# Reading substitutions in a minibinder for CbiX

The target is the cobalamin biosynthesis protein CbiX from Pseudomonadota.

Target sequence: MKALLLIVHGSRKASSTTEIAQLAKNIAKQSHDFNHVRHSFLELAQPKVDAAIEELVLLGCQEIVLMPYFLAQGFHVAQDLPEILTQAQSAHGQVNFKLLKHFGAAQQMPHWILEYVAGENV

Starting binder sequence: RSDAEDDREYDILQRGYDKGAEAKAQGNKPFDVEDNSGKVVVTIAPDEVTNELAMIRKMMEAIAAQ

Folding the sequences together gives this model.
């Protein structure tokens, strides 16, 4: 069983949480590869990354892709993500974790931006 | 197995997380987690408010028992 976990910086605004949860549901509906898609926060909101991983392990996930869902990565986040991965692997040795680069660093990001703009007829 | 069952569990858990954050701000008060119809699925104790992993385990067990 394979999962995608969105990692978001975090915000106390409830509208941000609702929007991220709806995105996760929509990804799950469109995906053939992920049995579960969930969100998590680095700070300020719940669940944190370790609690969301616990959720996915309890759902029976054996592969978890960690996807940092932000456009830019600050110094502190660059240090925190590898540690999050190490702690997850230590806590759940039976699970295969893969930490992706943050979304804004994806090599295809320029292509995706141009496709999005074209779809808006601008 | 179904997208609807996964969505239901996801919604219940998110309500639990939101209420947990409020309870923590109010001095770790216990709270009820409800399903989409308003039925109480589980009650979170004060020591579970302070321990997010314990809270998630308890919520997940209660949802699975329905």
């Amino acid at each position: 069983m394979k999962a995608l976990l969105l990692i978001v910086h975090g915000s106390r605004k409830a509208s941000s949480t609702t929007e991220i949860a709806q995105l996760a549901k929509n990804i799950a509906k469109q995906s053939h590869d992920f049995n579960h898609v969930r969100h998590s926060f680095l700070e300020l909101a719940q669940p944190k990354v370790d609690a969301a991983i616990e959720e996915l392990v309890l759902l029976g996930c054996q592969e978890i892709v960690l996807m940092p869902y932000f456009l830019a990565q600050g110094f502190h986040v660059a240090q925190d993500l590898p540690e999050i991965l190490t702690q997850a692997q230590s806590a759940h040795g039976q699970v295969n974790f893969k930490l992706l680069k943050h979304f804004g660093a994806a090599q295809q990001m320029p292509h995706w931006i141009l496709e999005y703009v074209a779809g808006e007829n601008v | 197995r179904s997208d609807a069952e996964d969505d239901r569990e996801y919604d219940i858990l998110q309500r639990g997380y939101d209420k947990g954050a409020e309870a923590k701000a109010q001095g770790n008060k216990p709270f009820d987690v409800e399903d989409n119809s308003g039925k109480v699925v589980v009650t979170i104790a004060p020591d579970e408010v302070t321990n997010e992993l314990a809270m998630i385990r308890k919520m997940m067990e209660a949802i699975a028992a329905q």

Every structure and every effect on binding described here comes from computation, not from experiment.

## Trial 1: D11->Y

How would you characterise the binding outcome of D11->Y? Predicted binding is impaired relative to the starting design, which serves as the reference until a variant beats it.

D11, on the binder's first helix, forms a salt bridge with target K25. Tyrosine removes the negative charge and adds a bulky ring. The variant cannot be placed on the target with confidence, so the lost charge pair is only a likely cause. D11 stays.

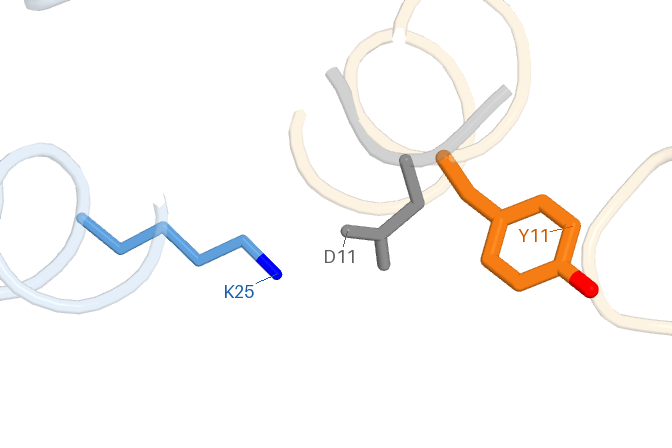
D11->Y beside target K25, with the variant laid onto the reference's pose, the old side chain in gray, the new one in orange and the target in blue. The close-ups each come from a single predicted structure, whose polar contacts are dashed; the text goes by what most predictions agree on, which may be fewer bonds.

## Trial 2: M60->N

Could you tell me whether M60->N improves affinity for the target? No, predicted affinity drops.

M60, on the binder's third helix, rests against target E55, L58 and L59. Asparagine is shorter and polar, probably a poor partner for the leucines, though the variant yields no reliable bound structure to confirm this. The reference keeps methionine.

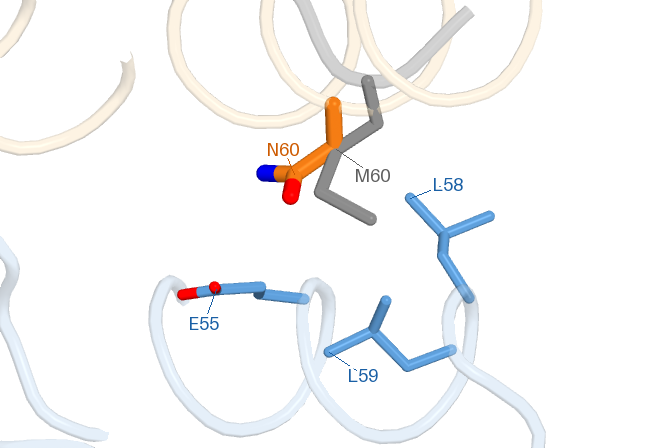
M60->N with target E55, L58 and L59.

## Trial 3: L53->W

If a binder differs from the reference only by L53->W, how does its affinity compare? Its predicted affinity is roughly unchanged.

Leucine at this third-helix position lies against target D50, A51 and E54, and so does tryptophan. A larger ring seems to offer little to this acidic patch. Elsewhere, binder A21 replaces binder Y17 against target Q46, binder D6 loses a hydrogen bond to target H36, and binder Y10 leaves target A21. The substitution is not kept.

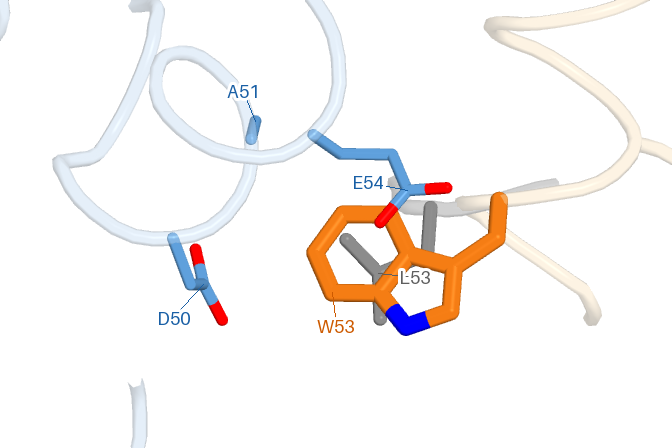
L53->W with target D50, A51 and E54.

## Trial 4: I56->R

Does I56->R strengthen or weaken the complex? It is predicted to weaken it.

I56, on the binder's third helix, sits against target E55. Arginine might look like a natural partner for that glutamate, but no dependable binding arrangement emerges. One reading is that a compact nonpolar side chain fits between the helices better than a long charged one. I56 stays.

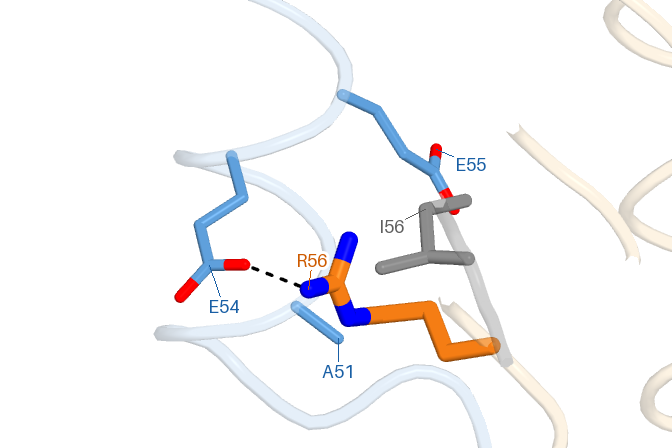
I56->R with target A51, E54 and E55.

## Trial 5: D6->I

Can the D6->I variant out-bind the reference? Yes, it is predicted to.

On the binder's first helix, D6 makes a hydrogen bond to target H36 and a salt bridge with target R38. Isoleucine gives these up and settles against A28 and K29 on a target helix, where alanine's methyl group and lysine's carbon chain plausibly suit it.

Nearby, binder R1 gains hydrogen bonds to target H36 and the N35 backbone, and binder D3 meets target K29. Packing is lost between binder D7 and target K25, and between binder M60 and target E55 and L58. The variant becomes the reference.

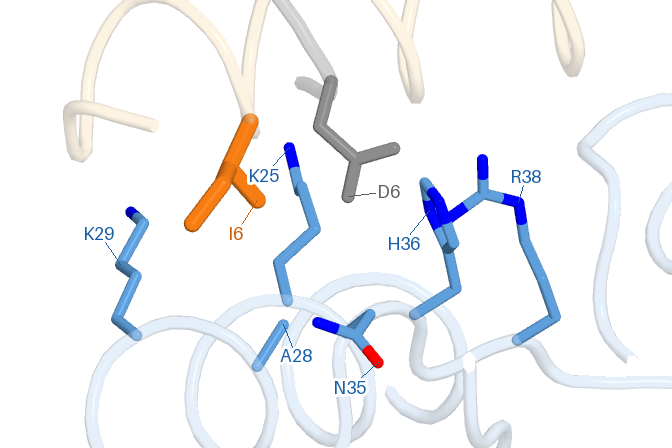
D6->I with target residues including A28, K29, H36 and R38.

## Trial 6: Y17->E

What is the binding outcome of Y17->E? Predicted binding is severely impaired.

Y17, on the binder's first helix, leans on target P47 and hydrogen-bonds to target E55. Glutamate has no ring to lay against proline and would bring a negative charge near E55. Either change could be responsible, but the variant's placement is too uncertain to say. Y17 is retained.

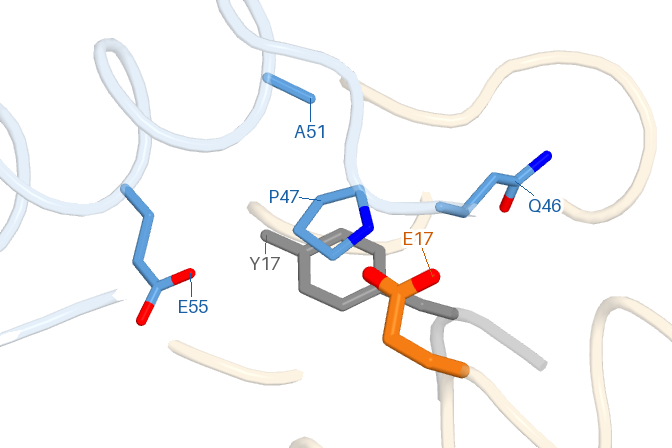
Y17->E with target Q46, P47, A51 and E55.

## Trial 7: E52->F

Would you say that E52->F improves affinity? No, predicted affinity drops sharply.

E52, on the binder's third helix, touches target A51 and lies near the like charge of target D50. Phenylalanine ought to relieve that repulsion, yet the variant finds no convincing position on the target. The contacts do not explain the loss, and E52 stays.

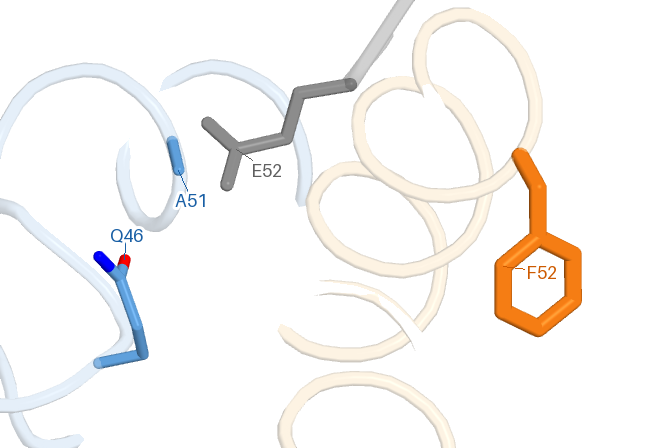
E52->F laid onto the reference's pose, with target Q46 and A51.

## Trial 8: I56->R

Imagine I56->R in the present reference, which carries I6: how would affinity compare? It is predicted to be lower.

Here binder I56 fits against target A51, E55 and L58. Arginine keeps contact with A51, hydrogen-bonds to its backbone and forms a salt bridge with E55, but leaves L58. Binder Q14 also loses its hydrogen bond to the target Q46 backbone, while binder D7 regains target K25. The new polar bonds apparently cannot repay what is lost, and isoleucine stays.

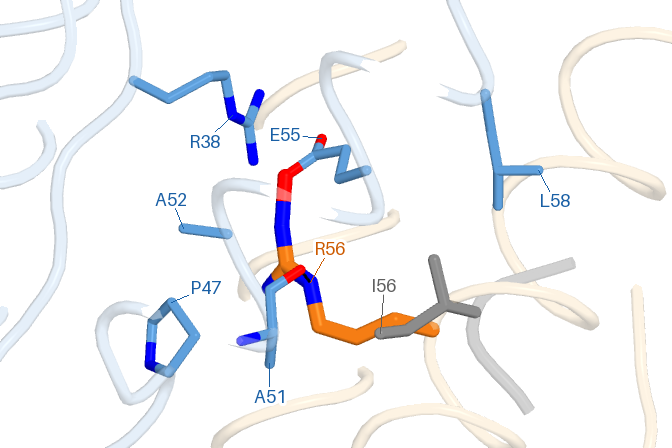
I56->R with target residues including A51, E55 and L58.

## Trial 9: L53->R

Is the complex stronger or weaker with L53->R? It is predicted to be stronger.

In the reference, binder L53 touches only target E54. Arginine keeps that packing, adds a salt bridge to E54 and reaches target L58. Binder A21 also meets target Q46, and binder M60 returns to target L58. Since tryptophan made little difference here, the benefit probably comes from charge and flexible reach more than from size. R53 is carried forward.

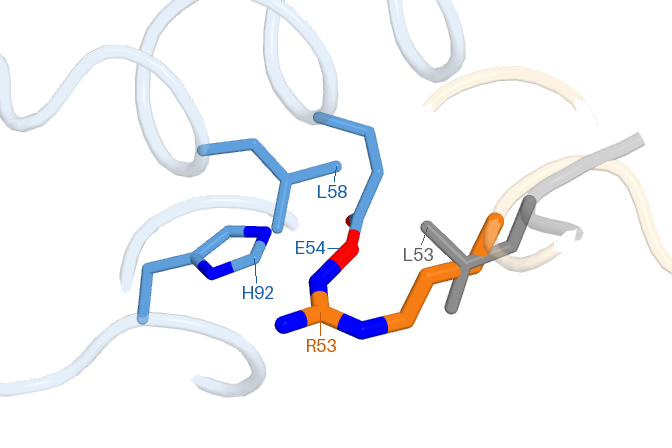
L53->R with target E54, L58 and H92.

## Trial 10: M60->L

Can a binder with M60->L out-bind the reference? Yes, and by a wide predicted margin.

Binder M60 contacts target L58 and L59. Leucine holds both and adds target E55. Its branched, less flexible side chain may fit this surface more snugly and lose less freedom on binding. Asparagine, similar in size but polar, fared worse than methionine, which suggests that nonpolar character matters along with shape. L60 joins the reference.

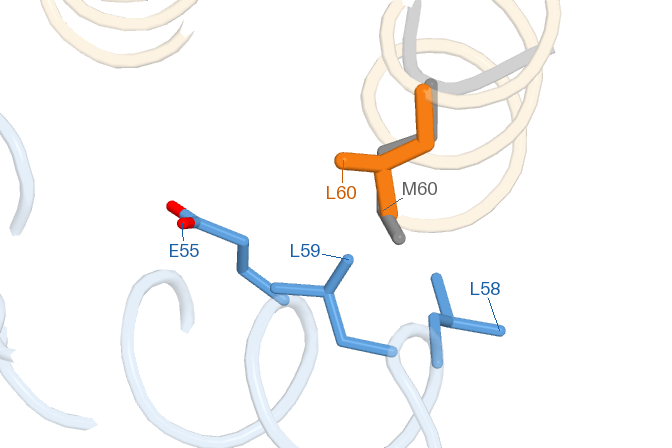
M60->L with target E55, L58 and L59.

## Trial 11: I56->W

How would you describe the effect of I56->W on binding? Predicted binding is greatly impaired.

Binder I56 now nestles among target A51, E54, E55 and L58, whereas tryptophan only grazes L58. Binder E52 also moves away from target D50 and A51, and binder R57 loses target L58. The ring seems too large for the space, disturbing its neighbours along the helix. I56 remains.

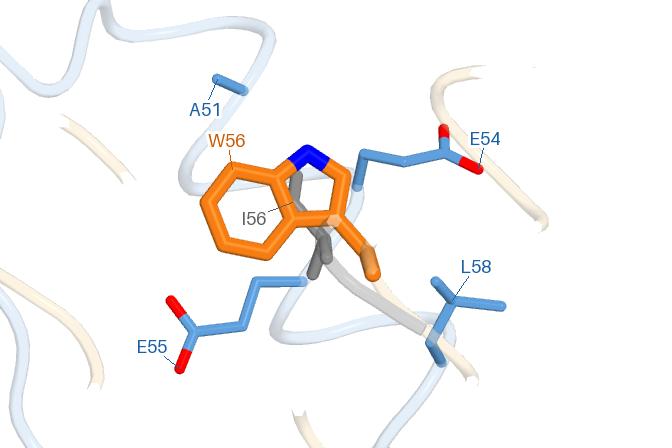
I56->W with target A51, E54, E55 and L58.

## Trial 12: R1->K

May I ask whether R1->K improves affinity? No, predicted affinity holds steady.

R1, in the loop at the binder's N-terminus, hydrogen-bonds to the backbone of target N35 but lies near the positive charge of target R38. Lysine merely brushes target H36. Losing a bond and losing a repulsion may cancel out, or this chain end may contribute little. R1 stays.

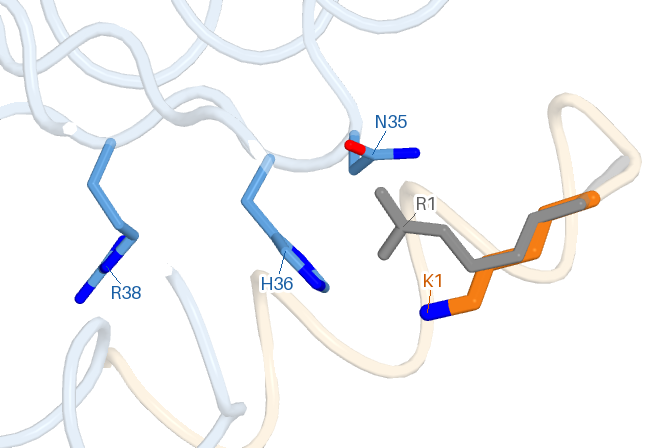
R1->K with target N35, H36 and R38.

## Trial 13: D7->H

Suppose the only difference from the reference is D7->H: where does affinity stand? It is predicted to be far lower.

D7, on the binder's first helix, now forms salt bridges with target K25 and K29. Histidine touches both and hydrogen-bonds to K29, while binder I6 loses its contact with that lysine. A mostly neutral ring appears unable to replace a negative charge between positive ones. D7 is kept.

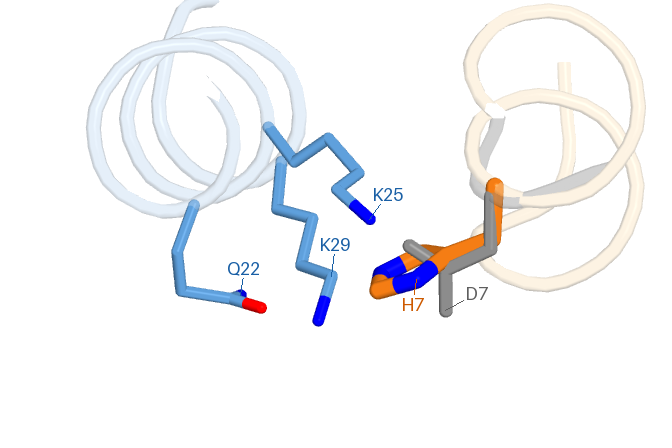
D7->H with target Q22, K25 and K29.

## Trial 14: I63->L

Does I63->L tighten or loosen the complex? It is predicted to do neither.

Position 63, late in the binder's third helix, makes no lasting contact with the target as either residue, so a similar result is unsurprising. Elsewhere, binder Y10 gains a hydrogen bond to target R38 and binder L13 leaves target E55. The reference is unchanged.

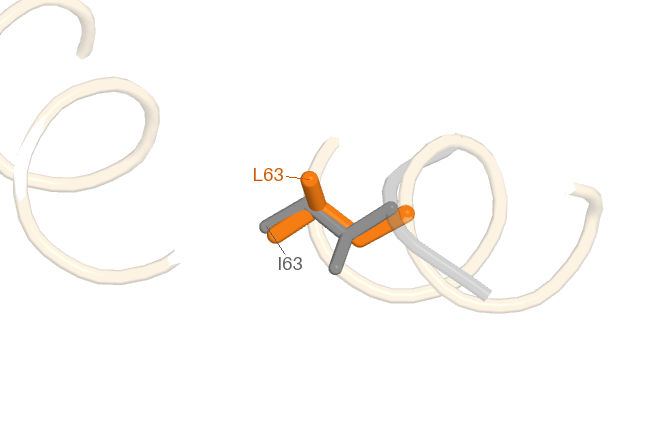
I63->L, with no target residue close enough to be drawn.

## Trial 15: A21->N

Can the binder's A21->N variant out-bind the reference? No, the prediction is a tie.

Alanine and asparagine at this first-helix position both touch target Q46, and in the variant binder Y17 does too. The new amide forms no hydrogen bond with the target, which may be why it adds little. Alanine stays.

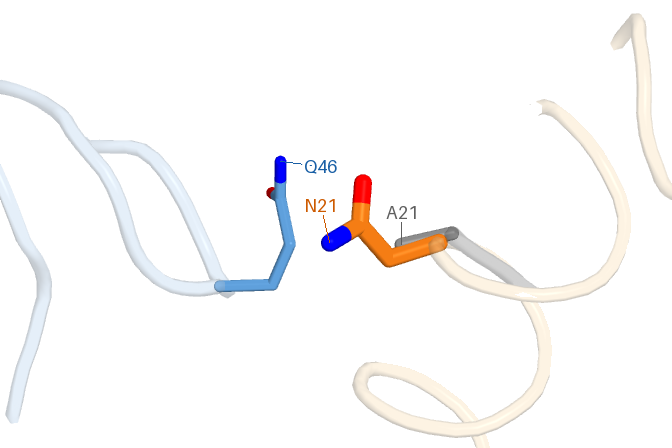
Binder A21->N with target Q46.

## Trial 16: I6->F

What does I6->F do to binding? Predicted binding is essentially unchanged.

Phenylalanine keeps binder I6's contacts with target A28 and K29 and extends to target K25. Meanwhile, binder R1 loses its hydrogen bond to target N35 and binder L13 leaves target E55. The site seems to accept either nonpolar side chain without rewarding extra bulk. I6 is retained.

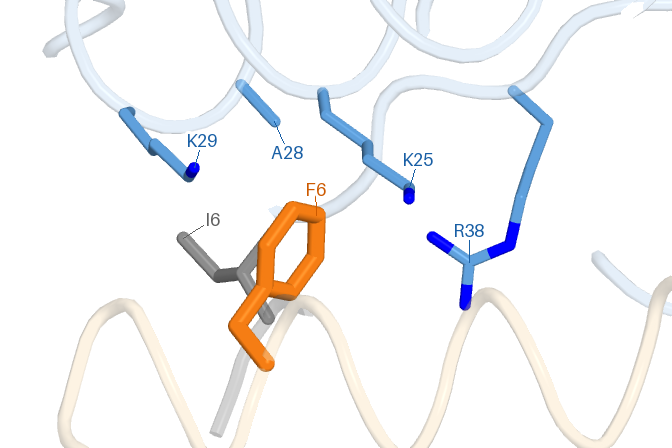
I6->F with target K25, A28, K29 and R38.

## Trial 17: E52->F

Could you say whether E52->F improves affinity now that the binder carries R53 and L60? No, predicted affinity is steady.

Phenylalanine removes binder E52's charge from beside target D50 and lies against target D50, A51 and E54. The same substitution was very costly in trial 7. Perhaps R53 and L60 anchor the third helix well enough to accommodate it, though their roles cannot be separated. E52 stays.

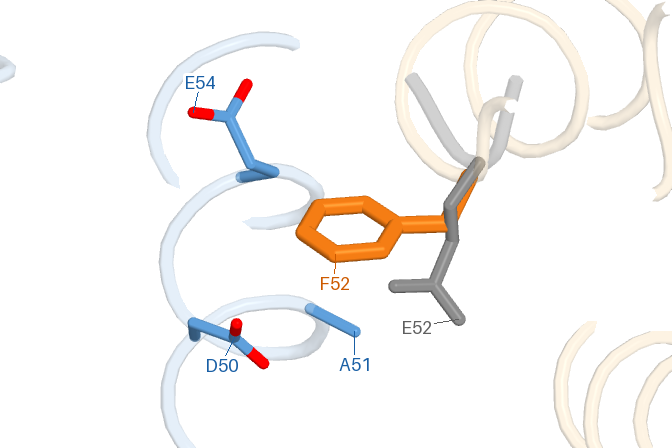
E52->F with target D50, A51 and E54.

## Trial 18: Y10->F

Picture the reference with only Y10->F changed: how would its affinity compare? It is predicted to be comparable.

Y10, on the binder's first helix, lies among target A21, A24, K25, R38 and H39, hydrogen-bonding to the side chain and backbone of H39. Phenylalanine loses target A21 and H39, keeps the others and adds target A28. This suggests that ring packing can suffice without the hydroxyl. Y10 stays.

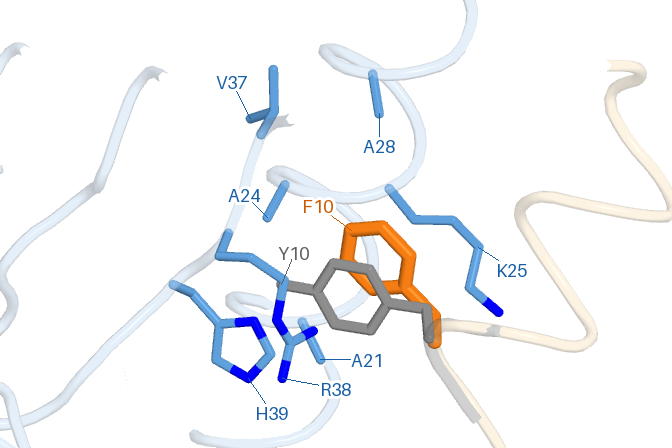
Y10->F with target residues including A24, K25, A28, R38 and H39.

## What the predictions favor

The best design carries D6->I, L53->R and M60->L. It is predicted to bind far better than the start, and its interface is modelled with confidence.

Final binder sequence: RSDAEIDREYDILQRGYDKGAEAKAQGNKPFDVEDNSGKVVVTIAPDEVTNERAMIRKMLEAIAAQ

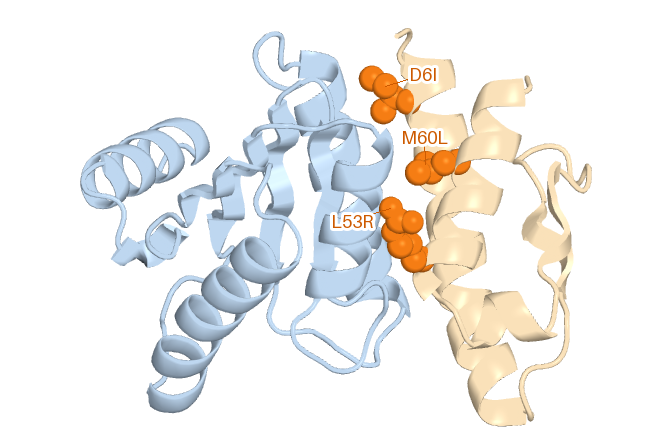
The whole final complex, with the target in pale blue, the binder in pale orange and the side chains that differ from the start as orange spheres.

On the binder's first helix, the predictions favor acidic residues at position 7, facing target K25 and K29, and at position 11, facing K25. They prefer a nonpolar residue at position 6, isoleucine or phenylalanine, against target A28 and K29. Tyrosine and phenylalanine both serve at position 10, while tyrosine at position 17 suits target P47 and E55.

On the third helix, they favor arginine at position 53 to pair with target E54, a compact isoleucine at position 56, and leucine at position 60 against target L58 and L59. Binder positions 1, 21 and 63 tolerate the modest changes tried, whereas position 52 accepts phenylalanine only in the later design.

The changes to avoid are neutral rings in place of the binder's aspartates at positions 7 and 11, glutamate at position 17, arginine or tryptophan at position 56, and a short polar residue such as asparagine at position 60.